Target, a bacterial DUF4258 domain-containing protein: MLKEREISEEWVWRTINNSDWENIGEDNNIHYFKSIVEHKEQVLHVVVNPHISPKKVVTVFFDRRARRQK

Starting nanobody, numbered sequentially along its chain: QWQLVESGGGLVQAGGSLRLSCTASGFTDFRAFTGWYRQTAGNEREWVAFILRNGSTGYADSVEGRFTISRDNAKNTVYLQMNSLKPEDTAVYYCAASRYERRVLVLADYWGQGTPVTVSS

In silico complex, binder last:
């Protein structure tokens, strides 16, 4: 998955542990967002399912529609 | 070392309230996830509630409207206020904190010892 999308493992770690912003989606999953300087400052969007243990990263992608909201 | 300690469990009559606490020590990065789970005998742990670094919260359908998760950052403590308790809420309640585990696409959970809650009818 990450290699097929050319996404560094470190970027995923950074996005989860030091996100720029996060929210809870209508799916009750956690959505983490971070601008990745090394990748043209595009926003990495990481989705985590917290309802199972261990919690799983469901998807990771650069999200061109992501906007920080208050 | 990382340590989570739950407290506040006990015996309560249906309709009553309890407040559970989860105090973290040794955690230097409390950023990804803190939440509550519960387990009855013979079953897997089920999710109850979580709170994010920015204060956003989520609840299982079975407890929404009755339970409230909150956090006191000064005390490194997360609370679960349980109101309108039902016998079905009887379980051992566990606090969890999580960190991303590289290469396996999971967030590893660190658990407290559990605090038993019994709701009598």
């Amino acid at each position: 998955m990450l290699k097929e999308r050319e996404i560094s493992e470190e970027w995923v770690w950074r996005t989860i542990n030091n996100s720029d912003w996060e929210n809870i989606g209508e799916d009750n999953n956690i959505h983490y967002f971070k601008s990745i300087v090394e990748h043209k400052e595009q926003v990495l969007h990481v989705v985590v399912n917290p309802h199972i243990s261990p919690k799983k990263v469901v998807t990771v992608f650069f999200d061109r529609r992501a906007r920080r909201q208050k | 070392q990382w340590q989570l300690v739950e407290s506040g469990g006990g015996l309560v009559q249906a309709g009553g309230s309890l407040r559970l606490s989860c105090t973290a020590s040794g955690f230097t990065d409390f950023r990804a996830f803190t939440g509550w789970y519960r387990q009855t005998a013979g079953n897997e742990r089920e999710w109850v509630a979580f709170i994010l670094r920015n204060g956003s919260t989520g609840y299982a359908d079975s407890v929404e409207g009755r339970f409230t998760i909150s956090r006191d950052n000064a005390k490194n403590t997360v609370y679960l206020q349980m109101n309108s308790l039902k016998p079905e809420d009887t379980a051992v309640y566990y606090c969890a904190a999580s960190r991303y585990e590289r290469r396996v696409l999971v967030l590893a959970d660190y658990w407290g010892q559990g605090t038993p809650v019994t709701v009598s009818s």

All structures, gains, losses and ties described here are computed rather than measured.

## Step 1: Arg102 in CDR3

Arg102→Pro seems to hurt predicted binding. The arginine rests against target Trp13, whereas the proline variant cannot be placed reliably on the target. Proline restricts the backbone, so it may deny this loop a shape it needs. The starting design remains the parent sequence.

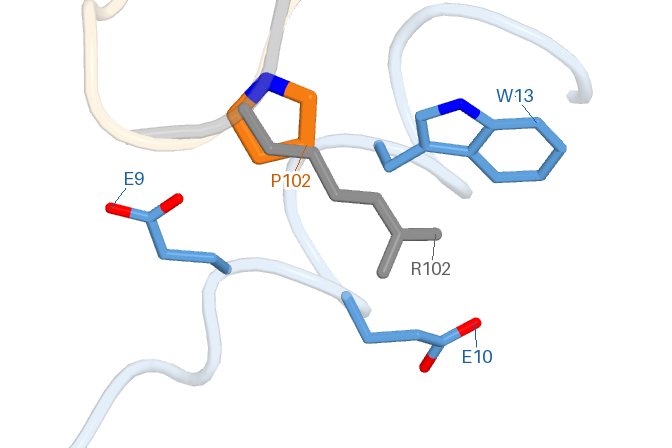
Arg102→Pro near target Glu9, Glu10 and Trp13, with the old side chain gray, the new one orange and target residues blue. Dashes in these pictures mark polar contacts in a single prediction; the text counts only contacts that most of the models share.

## Step 2: Leu52 in CDR2

Incorporating Leu52→Tyr is predicted to reduce affinity sharply. Leucine fits against target Glu22, Ile24 and Ile30, and with tyrosine no convincing complex forms. The ring is probably too large for that space, and leucine stays.

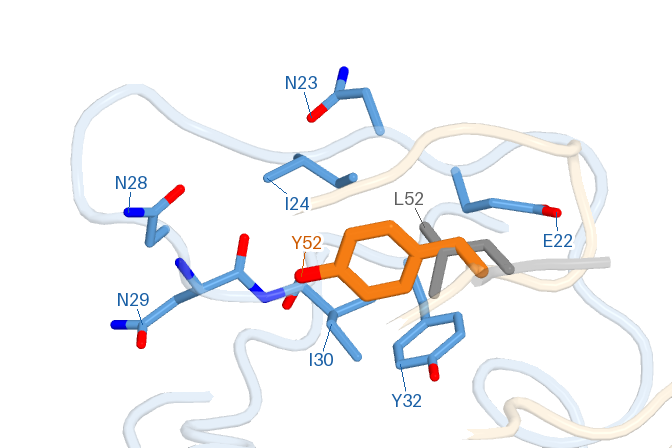
Leu52→Tyr overlaid on the parent pose, near target Glu22, Ile24 and Ile30.

## Step 3: Ser56 in CDR2

The Ser56→Val variant is modelled to bind far less tightly than the parent sequence and is dropped. Serine only grazes target Ile24, yet the variant has no dependable binding position. So slight a contact does not explain the loss.

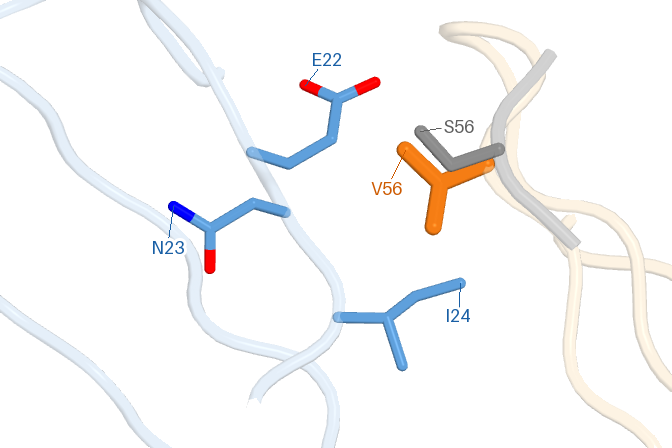
Ser56→Val overlaid on the parent pose, near target Glu22, Asn23 and Ile24.

## Step 4: Arg102 in CDR3

Consider Arg102→Gly, which improves predicted binding. Arginine's packing against target Trp13 gives way to faint contact with Glu9 and Trp13. Nearby, binder Tyr100 leaves target Val57 but gains backbone hydrogen bonds to Trp13 and Asn17. Glycine's flexibility may let the loop settle against this helix in a way proline cannot. The mutation is carried forward.

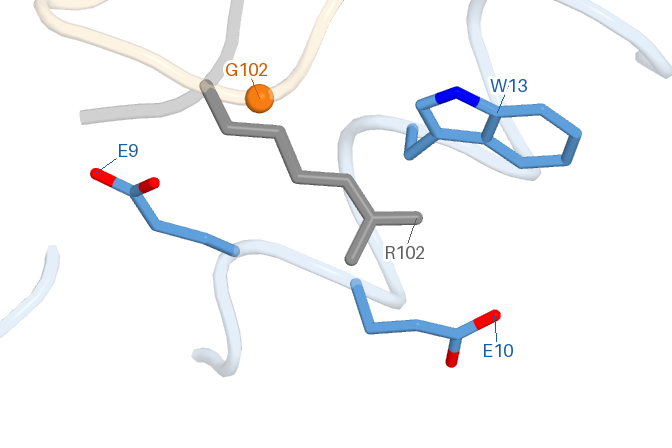
Arg102→Gly beside target Glu9, Glu10 and Trp13.

## Step 5: Arg53, Tyr100 and Asp109

According to the prediction, Arg53→Thr/Tyr100→Ile/Asp109→Tyr makes the binder far worse at holding the target. In the parent sequence, CDR2's Arg53 hydrogen-bonds to the backbone of target Asn17. In CDR3, Tyr100 covers target Val12, Trp13 and Ile16, and Asp109 forms a salt bridge with target Lys55. The variant cannot be positioned with confidence, and no single mutation can be blamed. None is kept.

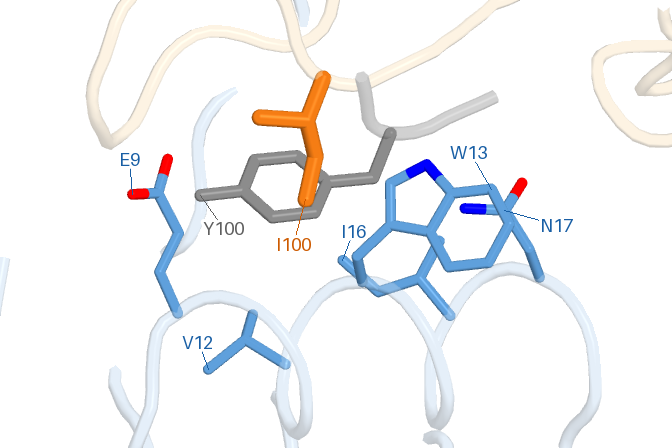
Tyr100→Ile among target Glu9, Val12, Trp13, Ile16 and Asn17.

## Step 6: Asp29, Gly58 and Val104

Asp29→Gly/Gly58→Gln/Val104→Gly appears to help binding in the model. In CDR2, Gly58 hardly reaches target Ile24 and Asn28, while glutamine packs against both and hydrogen-bonds to Asn28 and His51. CDR1 position 29 loses a glancing contact with target Asn17, and CDR3 position 104 still just brushes target Glu9. Glutamine offers the most visible explanation, but this step cannot separate the mutations. All three join the parent sequence.

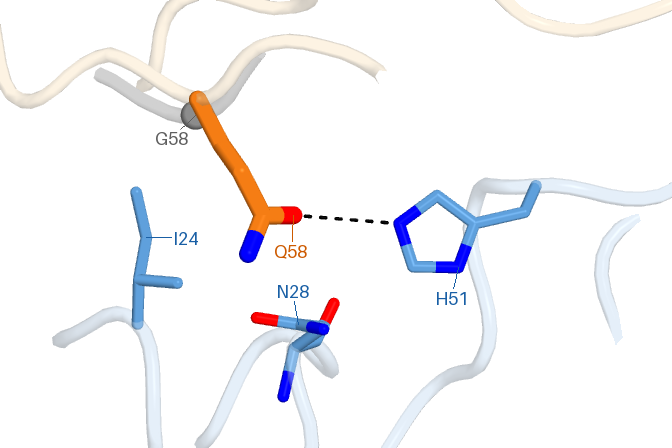
Gly58→Gln beside target Ile24, Asn28 and His51.

## Step 7: Gln58 in CDR2

Incorporating Gln58→Leu is expected to leave affinity about the same. Leucine still lies against target Ile24 and Asn28 but cannot supply the hydrogen bonds to Asn28 and His51. In this background, nonpolar packing may make up for them. Glutamine stays.

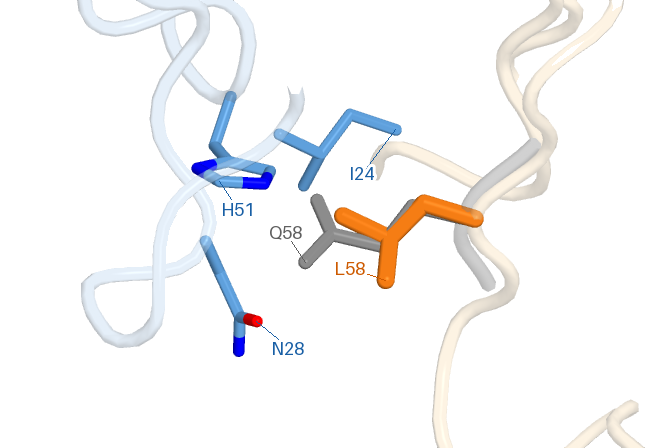
Gln58→Leu beside target Ile24, Asn28 and His51.

## Step 8: Leu105 in CDR3

The Leu105→Tyr variant is predicted to bind about as tightly as the parent sequence. The side chain trades target Leu2 for Val12, keeping its packing and backbone-to-backbone hydrogen bond with Val57. That pairing with a target strand may matter more than side-chain identity. Leucine is retained.

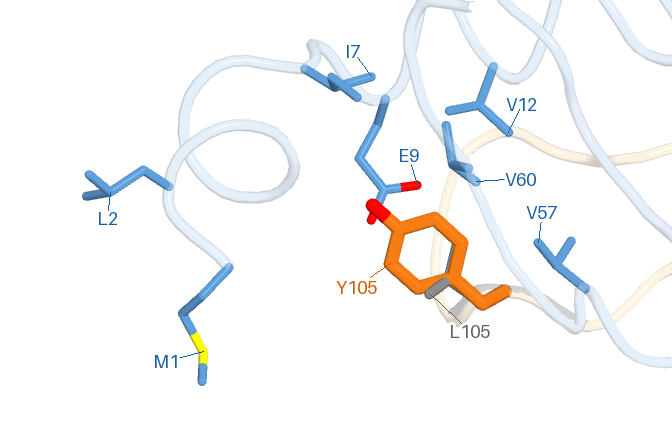
Leu105→Tyr near target Leu2, Val12 and Val57.

## Step 9: Arg99 in CDR3

Consider Arg99→Phe, which tends to leave computed binding alone. Arginine skims target Asn17, whereas phenylalanine lies against Trp13 and Asn17. The binder's hydrogen bond to target Glu9 shifts from Tyr100 to the Gly104 backbone. The added packing brings no clear benefit, and the mutation is set aside.

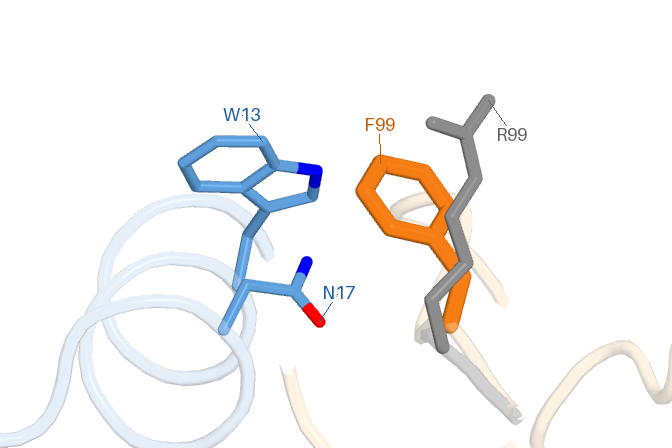
Arg99→Phe beside target Trp13 and Asn17.

## Step 10: Phe33 in CDR1

According to the prediction, Phe33→Tyr makes the binder far better at holding the target. In the parent sequence, phenylalanine contacts target Ile30, while tyrosine also reaches Pro50 and Lys55. Binder Tyr37 loses its hydrogen bond to the Pro50 backbone. The new hydroxyl shows no hydrogen bond to the target, so a snugger fit is a plausible reason for the gain. The mutation is carried forward.

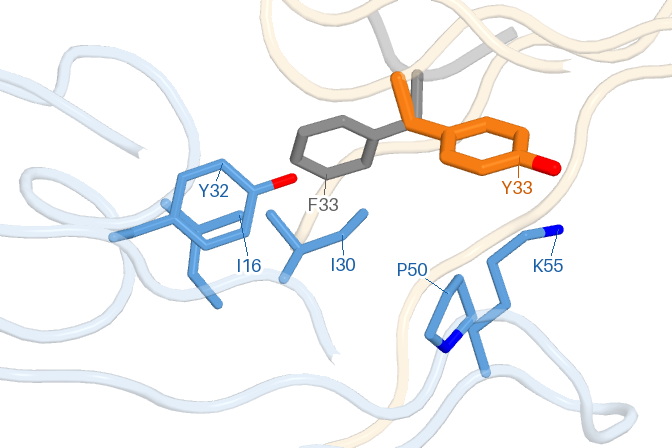
Phe33→Tyr among target Ile30, Pro50 and Lys55.

## Step 11: Gln58 with Tyr33 present

Gln58→Leu now seems to hurt predicted binding badly and is rejected. Leucine again touches target Ile24 and Asn28 while forfeiting the hydrogen bonds to Asn28 and His51. Among other shifts, binder Ala32 loses its backbone hydrogen bond to target Tyr32. The same mutation is neutral in step 7, so the fit with binder Tyr33 may depend more on glutamine's polar contacts.

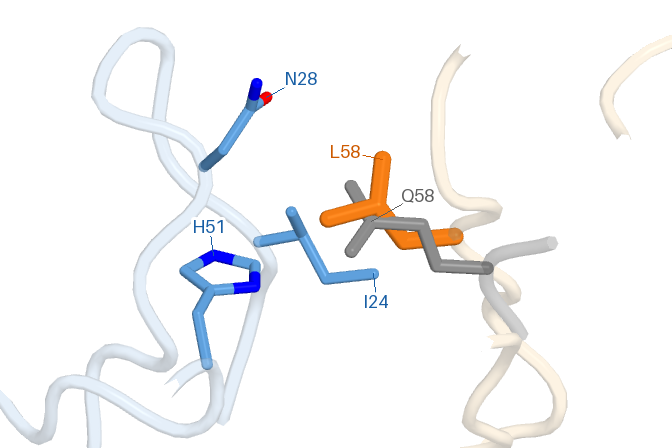
Gln58→Leu near target Ile24, Asn28 and His51.

## Step 12: Asn54 in CDR2

Incorporating Asn54→Ser has little effect on computed affinity. Asparagine packs against target Glu22 and hydrogen-bonds with it. Serine loses the packing but still bonds to Glu22 through its backbone and side chain, which apparently suffices. The parent sequence is unchanged.

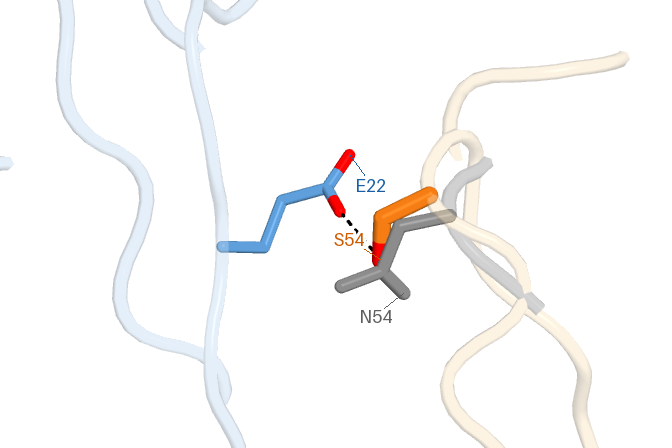
Asn54→Ser beside target Glu22.

## Step 13: Leu105 with Tyr33 present

The Leu105→Tyr variant is again modelled to bind about as tightly as the parent sequence. Tyrosine exchanges target Met1 and Leu2 for Val12 and preserves the contacts with Val57. The trade looks even, and leucine stays.

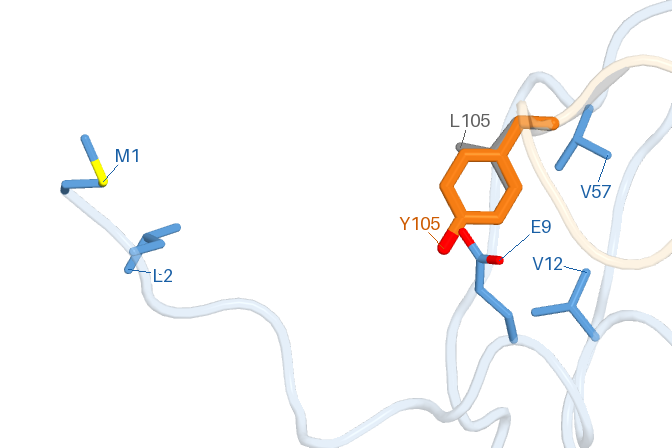
Leu105→Tyr near target Met1, Leu2, Val12 and Val57.

## Step 14: Val106 in CDR3

Consider Val106→Ile, which leaves predicted binding much as it is. Either branched side chain sits against target Pro54, and the extra carbon finds no new partner. Valine is kept.

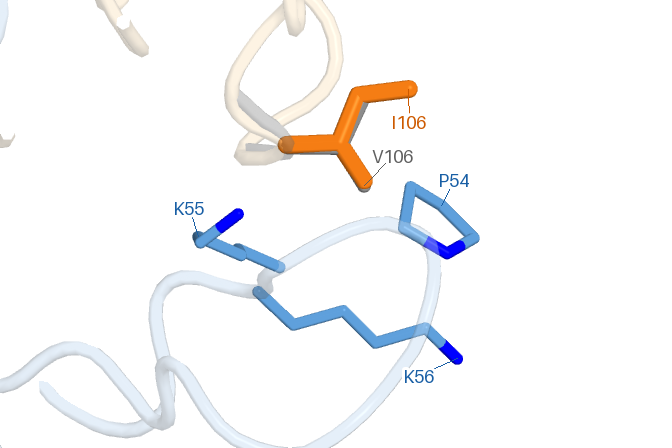
Val106→Ile near target Pro54, Lys55 and Lys56.

## Step 15: Asp109 in CDR3

By the prediction, Asp109→Gln makes the binder no better or worse at holding the target. The salt bridge with target Lys55 becomes a hydrogen bond, and binder Tyr100 loses its bond to target Glu9. A neutral polar partner seems adequate for the lysine. Aspartate remains.

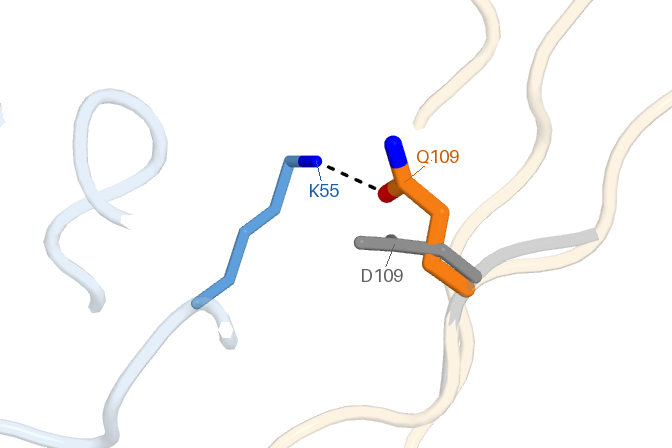
Asp109→Gln beside target Lys55.

## Step 16: Tyr100 in CDR3

Tyr100→Thr appears to weaken modelled binding greatly and is discarded. Threonine still touches target Trp13 and Ile16 and hydrogen-bonds to Asn17. It gives up the Val12 packing, the Glu9 hydrogen bond and the backbone bonds to Trp13 and Asn17. Because the Glu9 bond disappears without evident cost in step 15, reduced coverage of the helix and lost backbone bonding are likelier causes.

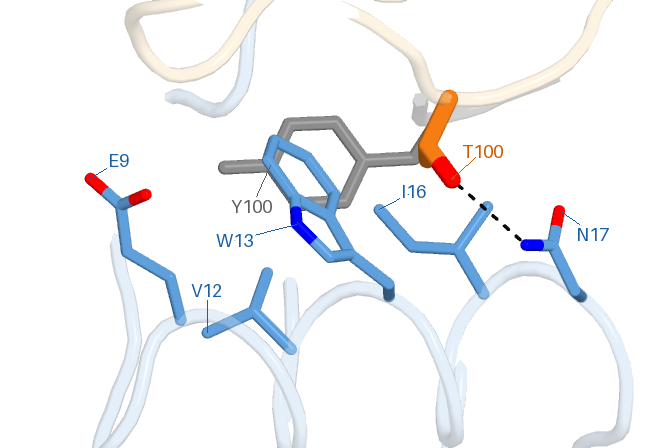
Tyr100→Thr among target Glu9, Val12, Trp13, Ile16 and Asn17.

## Step 17: Tyr33, Gly102 and Leu105

Incorporating Tyr33→Ala/Gly102→Leu/Leu105→Phe is predicted to cut affinity steeply, and no trustworthy bound arrangement emerges. Alanine removes the ring that meets target Ile30, Pro50 and Lys55, leucine replaces the flexible glycine near Trp13, and phenylalanine adds bulk by Val57. Earlier steps cast suspicion on the first two mutations, though neither is tested alone. The parent sequence stands.

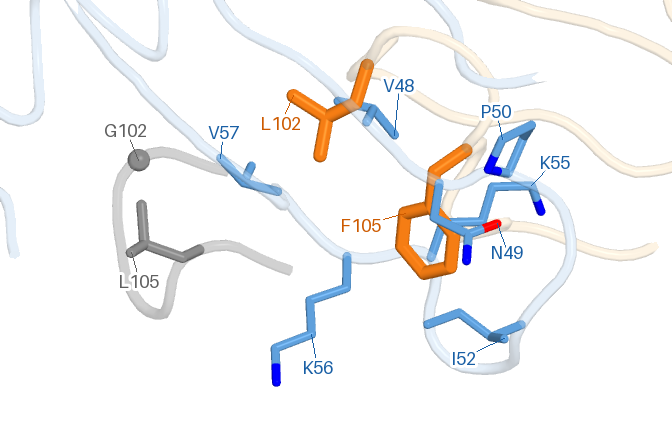
Gly102→Leu/Leu105→Phe overlaid on the parent pose, with target Val48, Pro50, Lys55 and Val57.

## Step 18: Leu105 in CDR3

The Leu105→Arg variant is expected to bind about as tightly as the parent sequence. Arginine leaves target Met1 and Leu2 and forms a salt bridge with Glu9. The packing and backbone pairing with Val57 persist, which may again explain the tolerance. The mutation is not adopted.

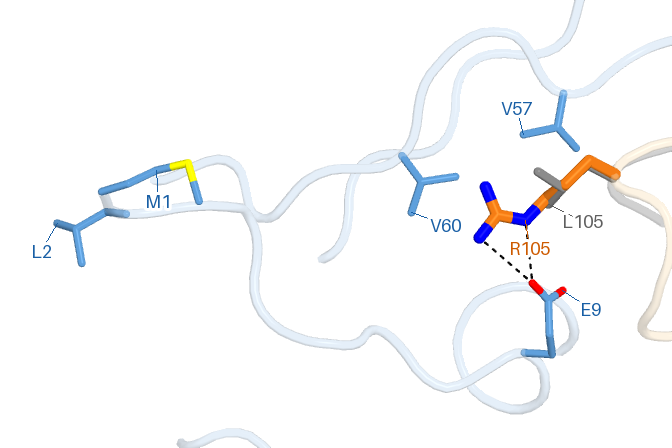
Leu105→Arg near target Met1, Leu2, Glu9 and Val57.

## What the target favors

The best design comes from step 10. It carries Asp29→Gly/Phe33→Tyr/Gly58→Gln/Arg102→Gly/Val104→Gly and is predicted to bind far better than the start.

Final sequence: QWQLVESGGGLVQAGGSLRLSCTASGFTGFRAYTGWYRQTAGNEREWVAFILRNGSTQYADSVEGRFTISRDNAKNTVYLQMNSLKPEDTAVYYCAASRYEGRGLVLADYWGQGTPVTVSS

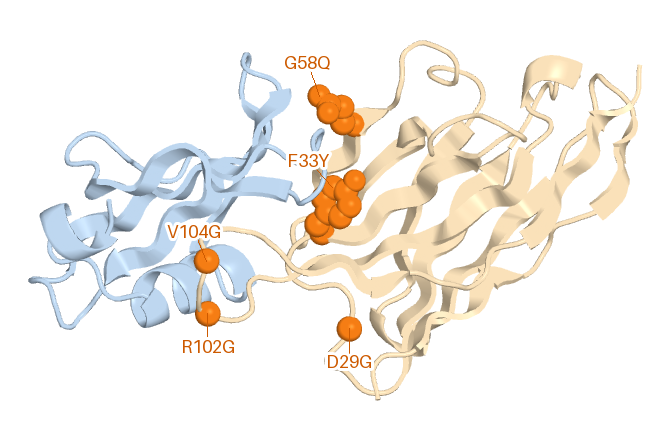
The final complex, with the target pale blue, the binder pale orange and side chains that differ from the start as orange spheres.

The predictions favor tyrosine at binder position 33, against target Ile30, Pro50 and Lys55, and at 100, across the helix bearing Val12, Trp13 and Ile16. They also favor flexible glycine at 102, leucine at 52 and, once Tyr33 is present, glutamine at 58 to hydrogen-bond with target Asn28 and His51. Binder Trp47, Phe50 and Leu107 supply further packing but are untested.

Other binder positions allow more freedom. Position 105 accepts leucine, tyrosine or arginine while its backbone pairs with target Val57. Asparagine or serine serves at 54, valine or isoleucine at 106, and aspartate or glutamine at 109.

The predictions argue against proline at 102, tyrosine at 52, valine at 56, shrinking Tyr100 to threonine, and combining Leu58 with Tyr33.